Target, protein HipA (possibly a single domain of it): MNMPNELNTRSERVVEEIRAEMARQQITVDALSEQSGIPISTLRRSVKGHRPFTINELFVITRLLDTTVVKIIQRTEDRLAA

Starting antibody Fv: VH: QVQLVQSGAEVKKPGESVKVSCKASGYTFTTYLIHWVRQAPGQGLEWMGWINPSDGETQYNEKFKGRVTITADKSTSTAYMELSSLRSEDTAVYYCARSDKNLDYWGQGTTVTVSS VL: DIQMTQSPSSLSASVGDRVTITCKASQNIDKYLAWYQQKPGKAPKLLISSASRLQSGVPSRFSGSGSGTDFTLTISSLQPEDFATYFCQQGYSDQTTFGQGTKVEIK

A model of the two together, with the target as the first chain:
């Protein structure tokens, strides 16, 4: 419970990578909600970083973004190493 | 059946403005971005910008530097593109297109002719 | 701005030929490239997304490959309905851009 800066940074970076991928794919939060079945209010909170994604949500969202959880995490780690 | 139907052809003089409409049907209008793309005679495709009909957010091609305005009317499921200070090189077919990751459905195109 | 350069600008081919069109980006765009087909007098039609993902309803003779800066659209056996102009588009940046187009004509 006492690693807040590193965990917060990684969690925030994962959300940033998902938002960046949404922008590149030109896909809205509304479209992701419709296609994933995740309620729009729930998904908006997760995309803003106010609610963590569950593991199942990450698998569904990344698949809809034509990528994988592994690739998103890889990009997060690569940005932190720079 | 997703459909984008655009307004009819327009003939304009230099310095005037044109506003092209794009009426969407067959899906929830606010779910997907609407892009505008133009094509001058014998030329390639040129992206002009997009709008998110849900909240009105826009992104524009920097080339047009304040000459283009894209709007959307949720109540009529219609997007609009207005191009001001028209020049002869603005003569083109103007397309609207829906974005689901890429431009998956296109309008039929609207020919805008700018001549003196 | 990311420039997209297609090669060739035009080509002539016979029905049954294998046709290859290339698209080169001025910088790394990862996989964020789409291919469109446009027939005379018609709006463009999306063929390929994410460099290699075939759109629903597009014949399997179309394929896309590449990543980074060099991308290829291949038509394995050209059909009469494939005579058209083909465009690539990068979706990597906020300023999306198209290639100049490749016209495929019947020999």
């Amino acid at each position: 419970m006492n690693m807040p800066n590193e965990l917060n940074t990684r969690s925030e970076r994962v959300v940033e990578e998902i938002r960046a991928e949404m922008a590149r794919q030109q896909i809205t939060v509304d479209a992701l909600s419709e296609q994933s079945g995740i309620p729009i209010s729930t998904l908006r909170r997760s995309v803003k970083g106010h609610r963590p994604f569950t593991i199942n949500e990450l698998f569904v969202i990344t698949r809809l973004l034509d990528t994988t959880v592994v690739k998103i995490i890889q990009r997060t780690e690569d940005r932190l190493a720079a | 059946q997703v459909q984008l139907v655009q307004s009819g052809a327009e003939v304009k003089k230099p310095g005037e403005s044109v506003k092209v409409s794009c009426k969407a049907s067959g899906y929830t209008f606010t779910t997907y971005l609407i892009h505008w793309v133009r094509q001058a005679p014998g030329q390639g495709l040129e992206w002009m910008g997009w709008i998110n009909p849900s909240d009105g957010e826009t992104q524009y091609n920097e080339k047009f530097k304040g000459r283009v305005t894209i709007t959307a009317d949720k109540s009529t499921s219609t997007a609009y593109m207005e191009l001001s200070s028209l020049r002869s090189e603005d003569t083109a077919v103007y397309y609207c297109a829906r974005s689901d990751k890429n431009l998956d459905y296109w309008g039929q195109g609207t020919t805008v002719t700018v001549s003196s | 701005d990311i420039q997209m350069t297609q090669s060739p600008s035009s080509l002539s081919a016979s029905v049954g030929d294998r046709v290859t069109i290339t698209c080169k980006a001025s910088q790394n765009i990862d996989k964020y490239l789409a291919w469109y087909q446009q027939k005379p007098g018609k709006a463009p039609k999306l063929l390929i997304s994410s460099a290699s993902r075939l759109q629903s309803g597009v014949p399997s003779r179309f394929s896309g490959s590449g990543s980074g800066t060099d991308f290829t659209l291949t038509i394995s056996s050209l059909q009469p309905e494939d005579f058209a102009t083909y465009f690539c588009q990068q979706g990597y940046s906020d300023q999306t851009t198209f290639g100049q187009g490749t016209k495929v004509e019947i020999k």

The site on the target comprises the helical residues Glu21, Arg24, Gln25, Asp30, Ala31, Glu34, Gln35, Leu64, Leu65 and Arg75, and the loop residues Gln26, Ile27, Thr28, Asp66 and Thr67. Antibody residues are marked HC (heavy chain) or LC (light chain), and unmarked residues belong to the target. Numbering runs sequentially along each chain rather than by an antibody scheme. Nothing here was measured: all structures and effects on binding are model predictions. Each mutant is made from and compared with the working design, the best so far, which is initially the starting Fv.

The first mutant is HC S54L + LC R53N. HC Ser54, in CDR-H2, only grazes Asp30 and Arg44, while LC Arg53, in CDR-L2, lies against Asp66 and forms a salt bridge with it. The mutant is predicted to bind worse and is set aside. It cannot be placed reliably on the target, so its contacts are unknown. Losing the charge pair or putting a hydrophobic leucine beside charged residues could be responsible.

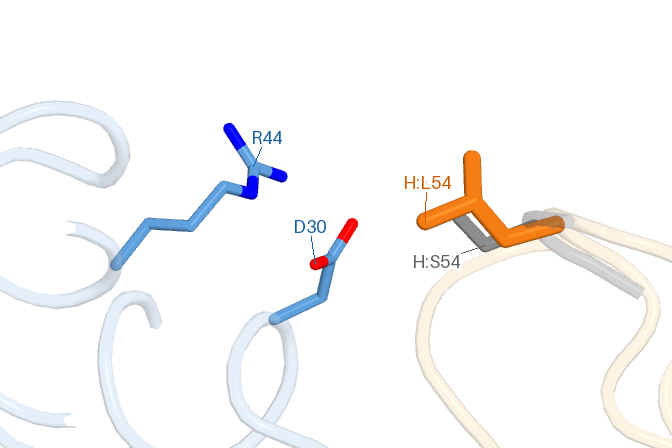
HC S54L near target Asp30 and Arg44, with the old side chain in gray, the new one in orange and target residues in blue. These views use one predicted model apiece and draw its polar contacts as dashes; the text counts only contacts that most of the models share.

LC Y32A removes a CDR-L1 ring that rests on Glu21 and Arg24 and hydrogen-bonds to Glu21. Predicted binding is worse, and the tyrosine stays. No dependable binding mode emerges, probably because a methyl group replaces neither the ring's broad surface nor its hydroxyl.

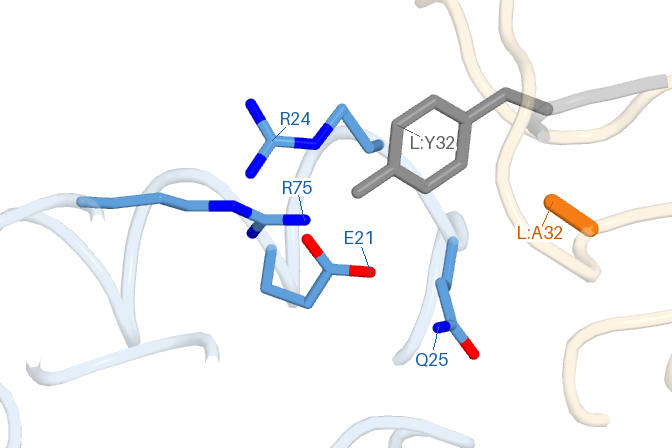
LC Y32A with target Glu21, Arg24, Gln25 and Arg75.

HC Thr31, in CDR-H1, touches Ala31 and makes a backbone hydrogen bond to Thr28. Its replacement in HC T31D is predicted to bind worse and is dropped. The modelled complex is too uncertain to inspect, but a carboxylate here would plausibly be repelled by Asp30 and Glu34.

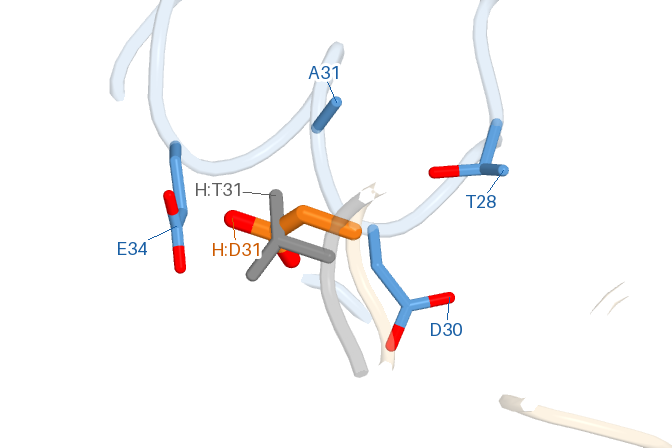
HC T31D with target Thr28, Asp30, Ala31 and Glu34.

HC L33S + HC S99L alters a CDR-H1 leucine that sits against Gln26 and Thr28 and a CDR-H3 serine that hydrogen-bonds to the Gln26 backbone. The model predicts worse binding, so neither mutation is kept. Again the geometry is unresolved. The pair gives up nonpolar bulk at one position and a hydroxyl at the other, and either loss could matter.

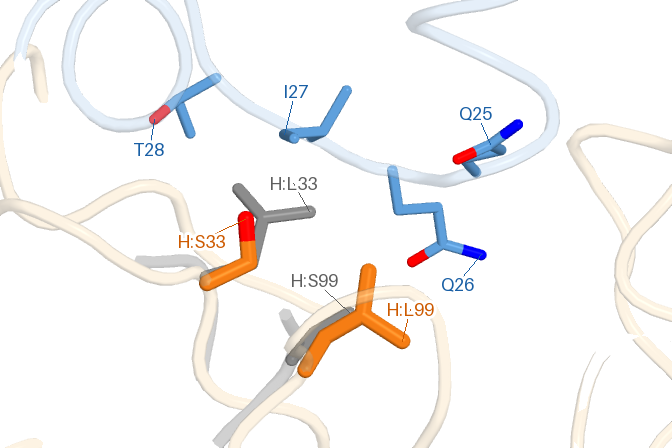
HC L33S + HC S99L with target Gln25, Gln26, Ile27 and Thr28.

HC D100N converts a CDR-H3 aspartate, hydrogen-bonded to Gln35, into its amide. This mutant is predicted to bind better and becomes the working design. HC Asn100 has the same partner, so the contacts alone do not explain the gain. A neutral group that both donates and accepts hydrogen bonds may be more comfortable than a carboxylate in a site containing several acidic residues.

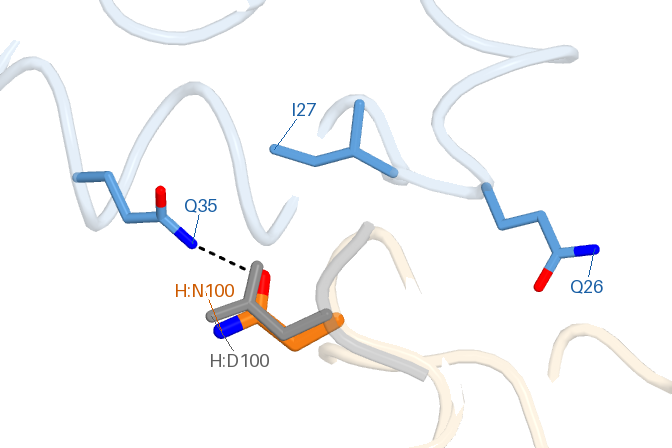
HC D100N with target Gln26, Ile27 and Gln35.

LC G91T adds a side chain in CDR-L3, where glycine scarcely reaches Arg24. Predicted binding is far better, and the mutation is carried forward. LC Thr91 hydrogen-bonds to the Arg24 backbone and nestles against Gln26, while HC Lys101 comes into contact with Ile27. HC His35 and HC Ser99 each give up a hydrogen bond to Gln26, although the serine still holds its backbone. Threonine probably fills an empty space while supplying a well-placed polar group.

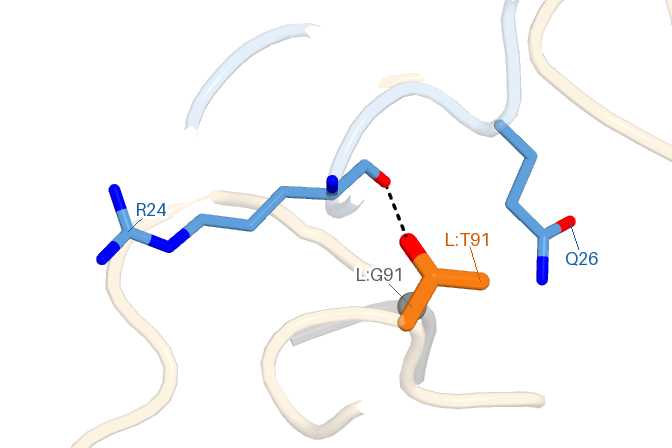
LC G91T with target Arg24 and Gln26.

HC T30K + HC T31N changes adjacent CDR-H1 threonines, the first in marginal contact with Asp30 and the second touching Ala31 and bonded through the backbone to Thr28. The pair is predicted to bind better, and both join the working design. HC Lys30 forms a salt bridge with Asp30. HC Asn31 keeps the Thr28 bond, lies against Asp30, and hydrogen-bonds to Glu34 and, backbone to backbone, to Ala31. Nearby, HC Thr28 gains a hydrogen bond to Glu34 and HC Tyr32 one to Gln35. Positive charge and hydrogen-bond donors seem to complement this acidic helix, though the gain cannot be assigned to either mutation alone.

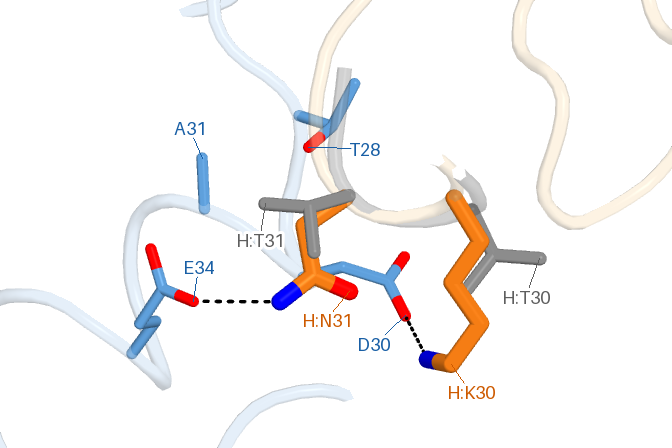
HC T30K + HC T31N with target Thr28, Asp30, Ala31 and Glu34.

HC H35N replaces a CDR-H1 histidine that now only brushes Gln26. Predicted binding is about the same, and the working design stands. HC Asn35 and HC Ser99 each gain a hydrogen bond to Gln26, but LC Thr91 no longer packs against it. These changes may cancel.

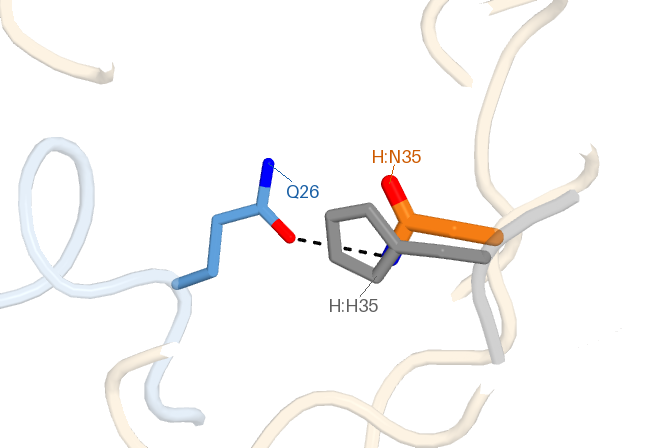
HC H35N with target Gln26.

HC N102Q lengthens a CDR-H3 side chain that has little contact with Gln25. The mutation makes no appreciable difference to predicted binding and is not retained. The glutamine reaches the Arg24 backbone with a hydrogen bond, a gain perhaps offset by HC Lys101 losing its packing on Gln25.

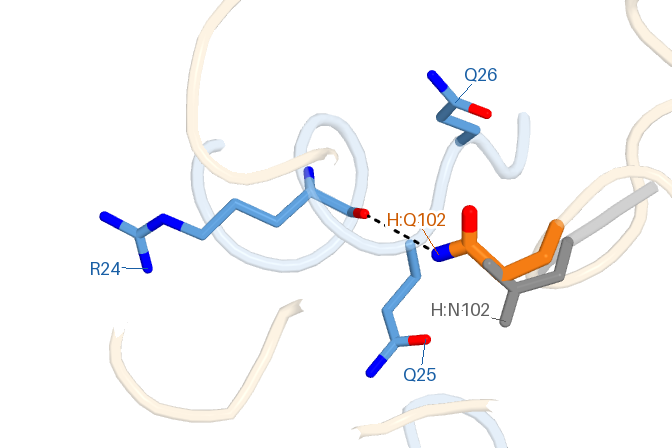
HC N102Q with target Arg24, Gln25 and Gln26.

HC S54K places a positive charge where the serine skirts Asp30. The mutant is predicted to bind about as well as the working design, which is left unaltered. HC Lys54 pairs with Asp30, but HC Lys30 loses its own salt bridge there and HC Asn31 its backbone bond to Ala31. The new lysine appears merely to take over an occupied partner, and it also lies near the like charge of Arg44.

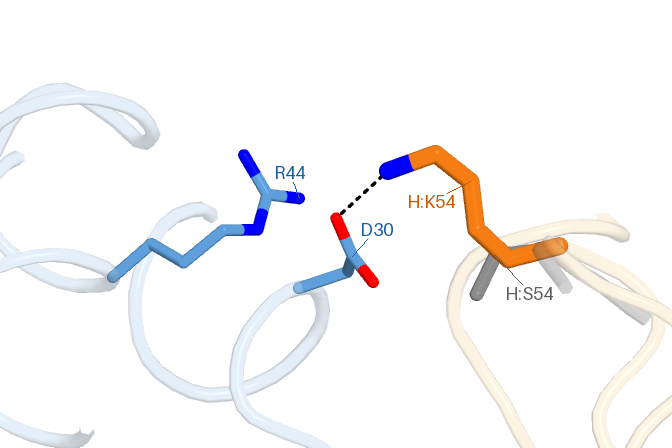
HC S54K with target Asp30 and Arg44.

HC H35T puts a smaller residue in place of the histidine at the fringe of Gln26. Predicted binding is essentially unchanged, so histidine remains. The threonine is equally remote from Gln26, and HC Ser99 loses its bond to that residue's backbone at no evident cost. With asparagine also tolerated, this position seems to contribute little.

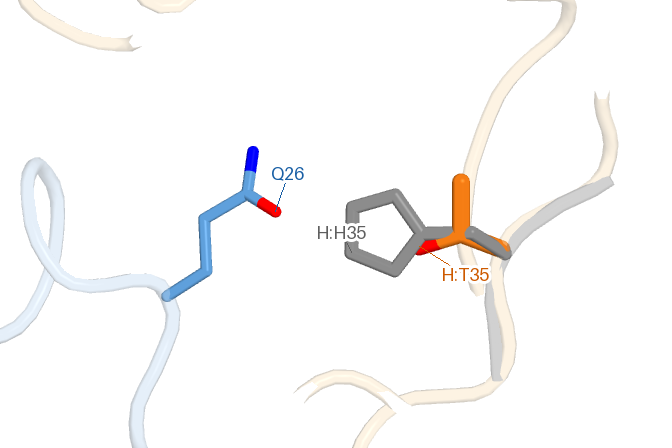
HC H35T with target Gln26.

HC N102G deletes the asparagine side chain that lies at the edge of Gln25. Better binding is predicted, and the glycine is adopted. It hardly touches the target itself, but LC Ser50 gains a hydrogen bond to Gln25, while HC Lys101 leaves Ile27. The benefit is probably indirect: glycine may give CDR-H3 room or backbone freedom that neither asparagine nor glutamine allows.

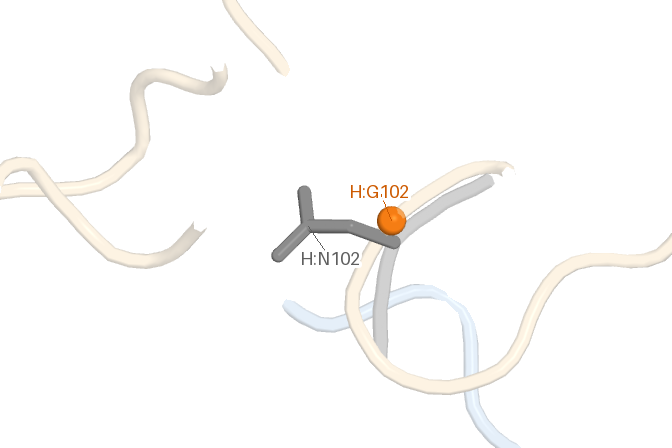
HC N102G, with no target residue near enough to be drawn.

HC K101M + LC T91R changes both CDR3 loops. HC Lys101 forms a salt bridge with Asp66, packs against it and Gln25, and hydrogen-bonds to the Leu64 backbone and, through its own backbone, to that of Gln25. LC Thr91 holds the Arg24 backbone and touches Gln26. The mutant is predicted to bind far worse and is discarded. Methionine keeps the Gln25 contacts and packs on Ile27, Leu65 and Asp66, but loses the salt bridge and the Leu64 bond. LC Arg91 bonds to Gln26 instead of Arg24. Despite some gains elsewhere, the contacts of HC Asn31 with Ala31 and HC Ser99 with Gln26 break, as does HC Tyr32 packing on Glu34. The lost charge, the bulky arginine or both may unsettle the interface.

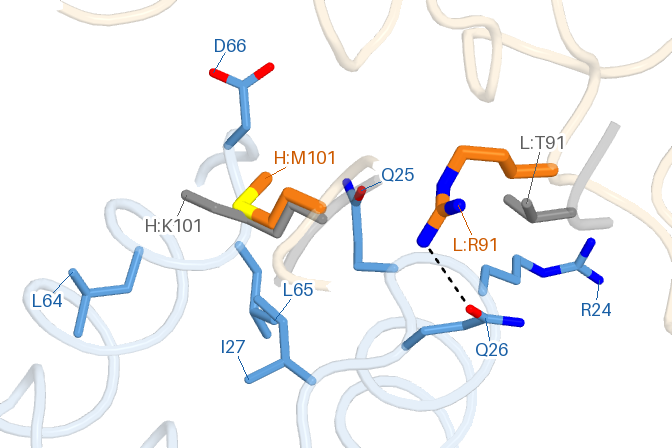
HC K101M + LC T91R with target Arg24, Gln25, Gln26, Ile27, Leu64, Leu65 and Asp66.

HC D104A removes a CDR-H3 carboxylate that has no persistent contact with the target. The predicted effect is negligible, and the mutation is not taken up. Alanine is likewise out of contact, although HC His35 now packs on Gln26 and HC Asn100 on Ile27. This charge may be too far from the target to matter.

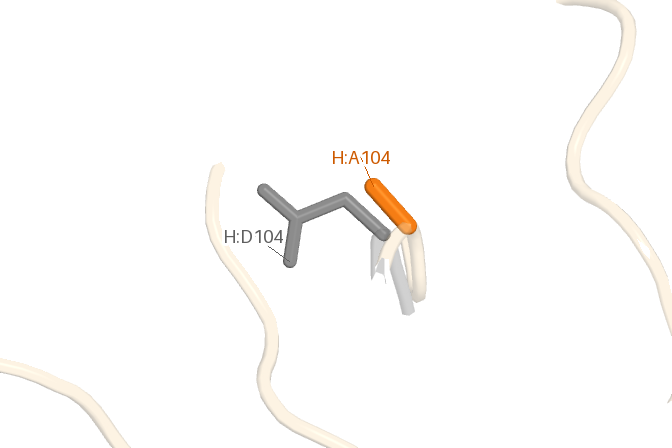
HC D104A, with no target residue within drawing range.

LC Y92F takes the hydroxyl from a CDR-L3 tyrosine that leans on Arg24. Predicted binding stays level, and the working design keeps tyrosine. Phenylalanine makes the same contact, and HC Ser54 picks up a hydrogen bond to Asp30. The ring, rather than the hydroxyl, appears to do the work.

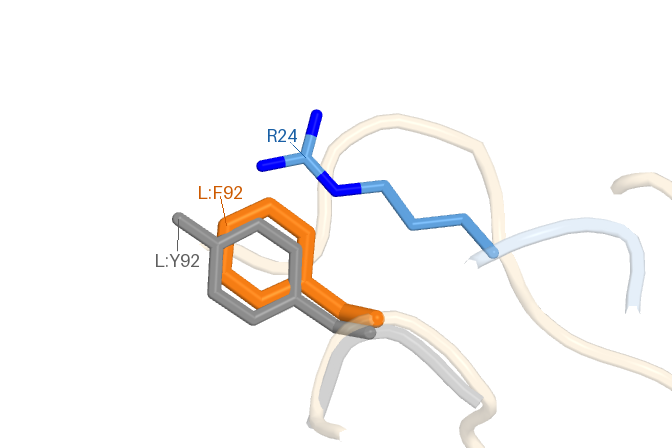
LC Y92F with target Arg24.

HC L33H substitutes a polar ring for the leucine that covers Gln26 and Thr28. This mutant is predicted to bind worse and is passed over. Histidine retains only the Thr28 contact. HC Lys101 gains contacts with the Gln26 backbone and Ile27, but HC Asn31 and HC Ser99 lose their bonds to the backbones of Ala31 and Gln26, and HC Tyr32 stops packing on Glu34. Leucine's branched, nonpolar shape probably fits this loop better.

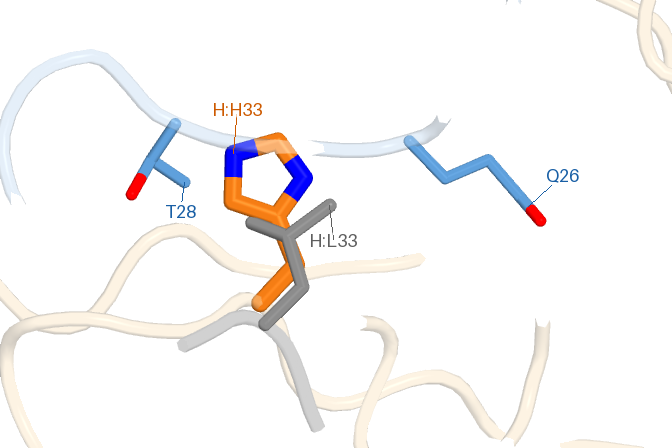
HC L33H with target Gln26 and Thr28.

HC N31L exchanges the asparagine that contacts Thr28, Asp30, Ala31 and Glu34 for a hydrophobic residue of similar size. The prediction is for worse binding, so asparagine is retained. Leucine preserves the Thr28 and Asp30 contacts but loses the others. HC Thr28 and HC Tyr32 also lose their hydrogen bonds to Glu34, and HC Lys30 its salt bridge, although HC Ser54 bonds to Asp30. The amide seems to organize a polar network that leucine cannot support and that the aspartate tried earlier would probably repel.

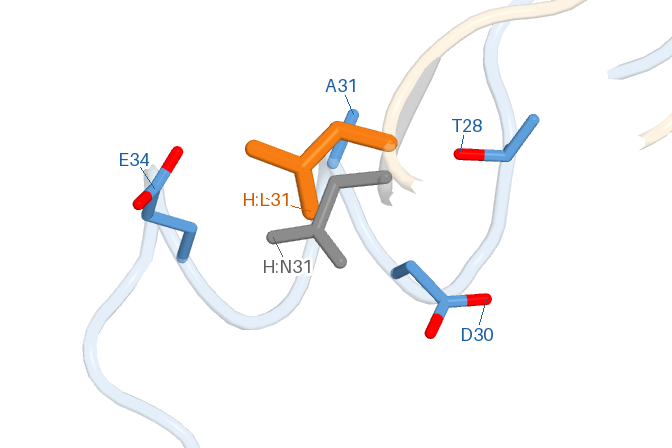
HC N31L with target Thr28, Asp30, Ala31 and Glu34.

HC K101Q + LC T91R replaces the lysine that engages Gln25, Leu64 and Asp66, together with the threonine that contacts Arg24 and Gln26. Binding is predicted to be far worse, and the working design is unchanged. Glutamine keeps the Gln25 and Leu64 contacts and touches Ile27, but no longer engages Asp66. LC Arg91 packs on Gln26 without the Arg24 bond, and the same neighbouring contacts are lost as with methionine. Keeping the Leu64 bond is evidently not enough. Because both mutants remove the lysine's charge and introduce LC Arg91, these causes cannot be separated.

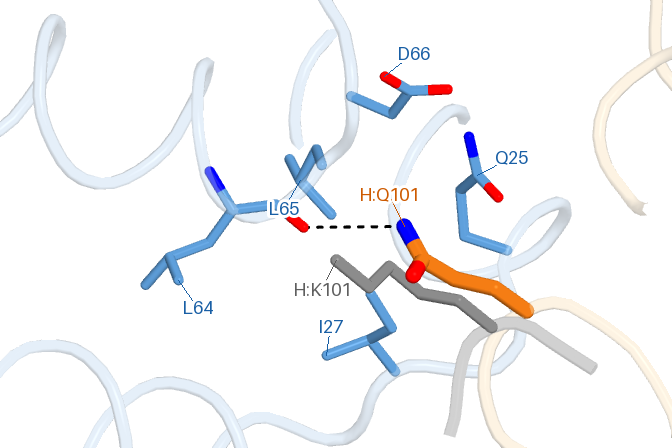
HC K101Q with target Gln25, Ile27, Leu64, Leu65 and Asp66.

The best design overall carries HC T30K + HC T31N + HC D100N + HC N102G + LC G91T. It has a confidently modelled interface and is predicted to bind far better than the starting Fv.

Final sequence: VH: QVQLVQSGAEVKKPGESVKVSCKASGYTFKNYLIHWVRQAPGQGLEWMGWINPSDGETQYNEKFKGRVTITADKSTSTAYMELSSLRSEDTAVYYCARSNKGLDYWGQGTTVTVSS VL: DIQMTQSPSSLSASVGDRVTITCKASQNIDKYLAWYQQKPGKAPKLLISSASRLQSGVPSRFSGSGSGTDFTLTISSLQPEDFATYFCQQTYSDQTTFGQGTKVEIK

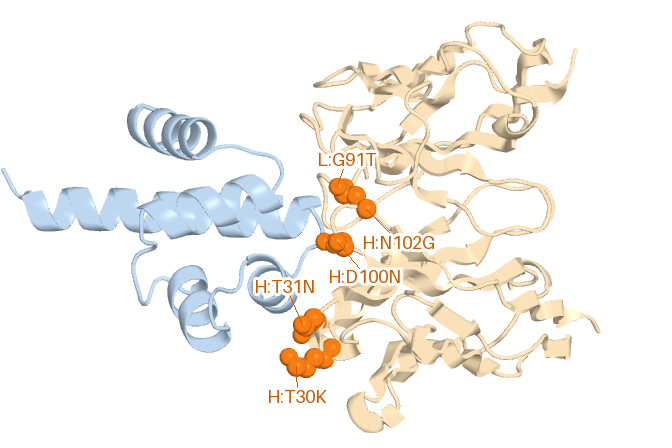
The final complex, with the target in pale blue, the antibody in pale orange and side chains that differ from the start as orange spheres.

The predictions favor a binder that grips the target from Arg24 to Thr28 with closely fitting residues: a small hydroxyl-bearing threonine at LC 91, a leucine at HC 33 and an aromatic ring at LC 92. Tyrosine is preferred to alanine at LC 32, against Glu21 and Arg24. Facing Asp30, Glu34 and Gln35, they favor positive charge and neutral hydrogen-bond donors, namely HC Lys30 with HC Asn31, supported by HC Tyr32, and an amide at HC 100. Glycine is favored at HC 102. HC Lys101 and LC Arg53 pair with Asp66 and are best preserved, although each was changed only alongside another mutation.

The predictions argue against an acidic or hydrophobic residue at HC 31, histidine at HC 33, and arginine at LC 91 combined with a neutral HC 101. The substitutions tried at HC 35 and HC 104 bring no predicted benefit, and neither does a lysine at HC 54 that competes for Asp30.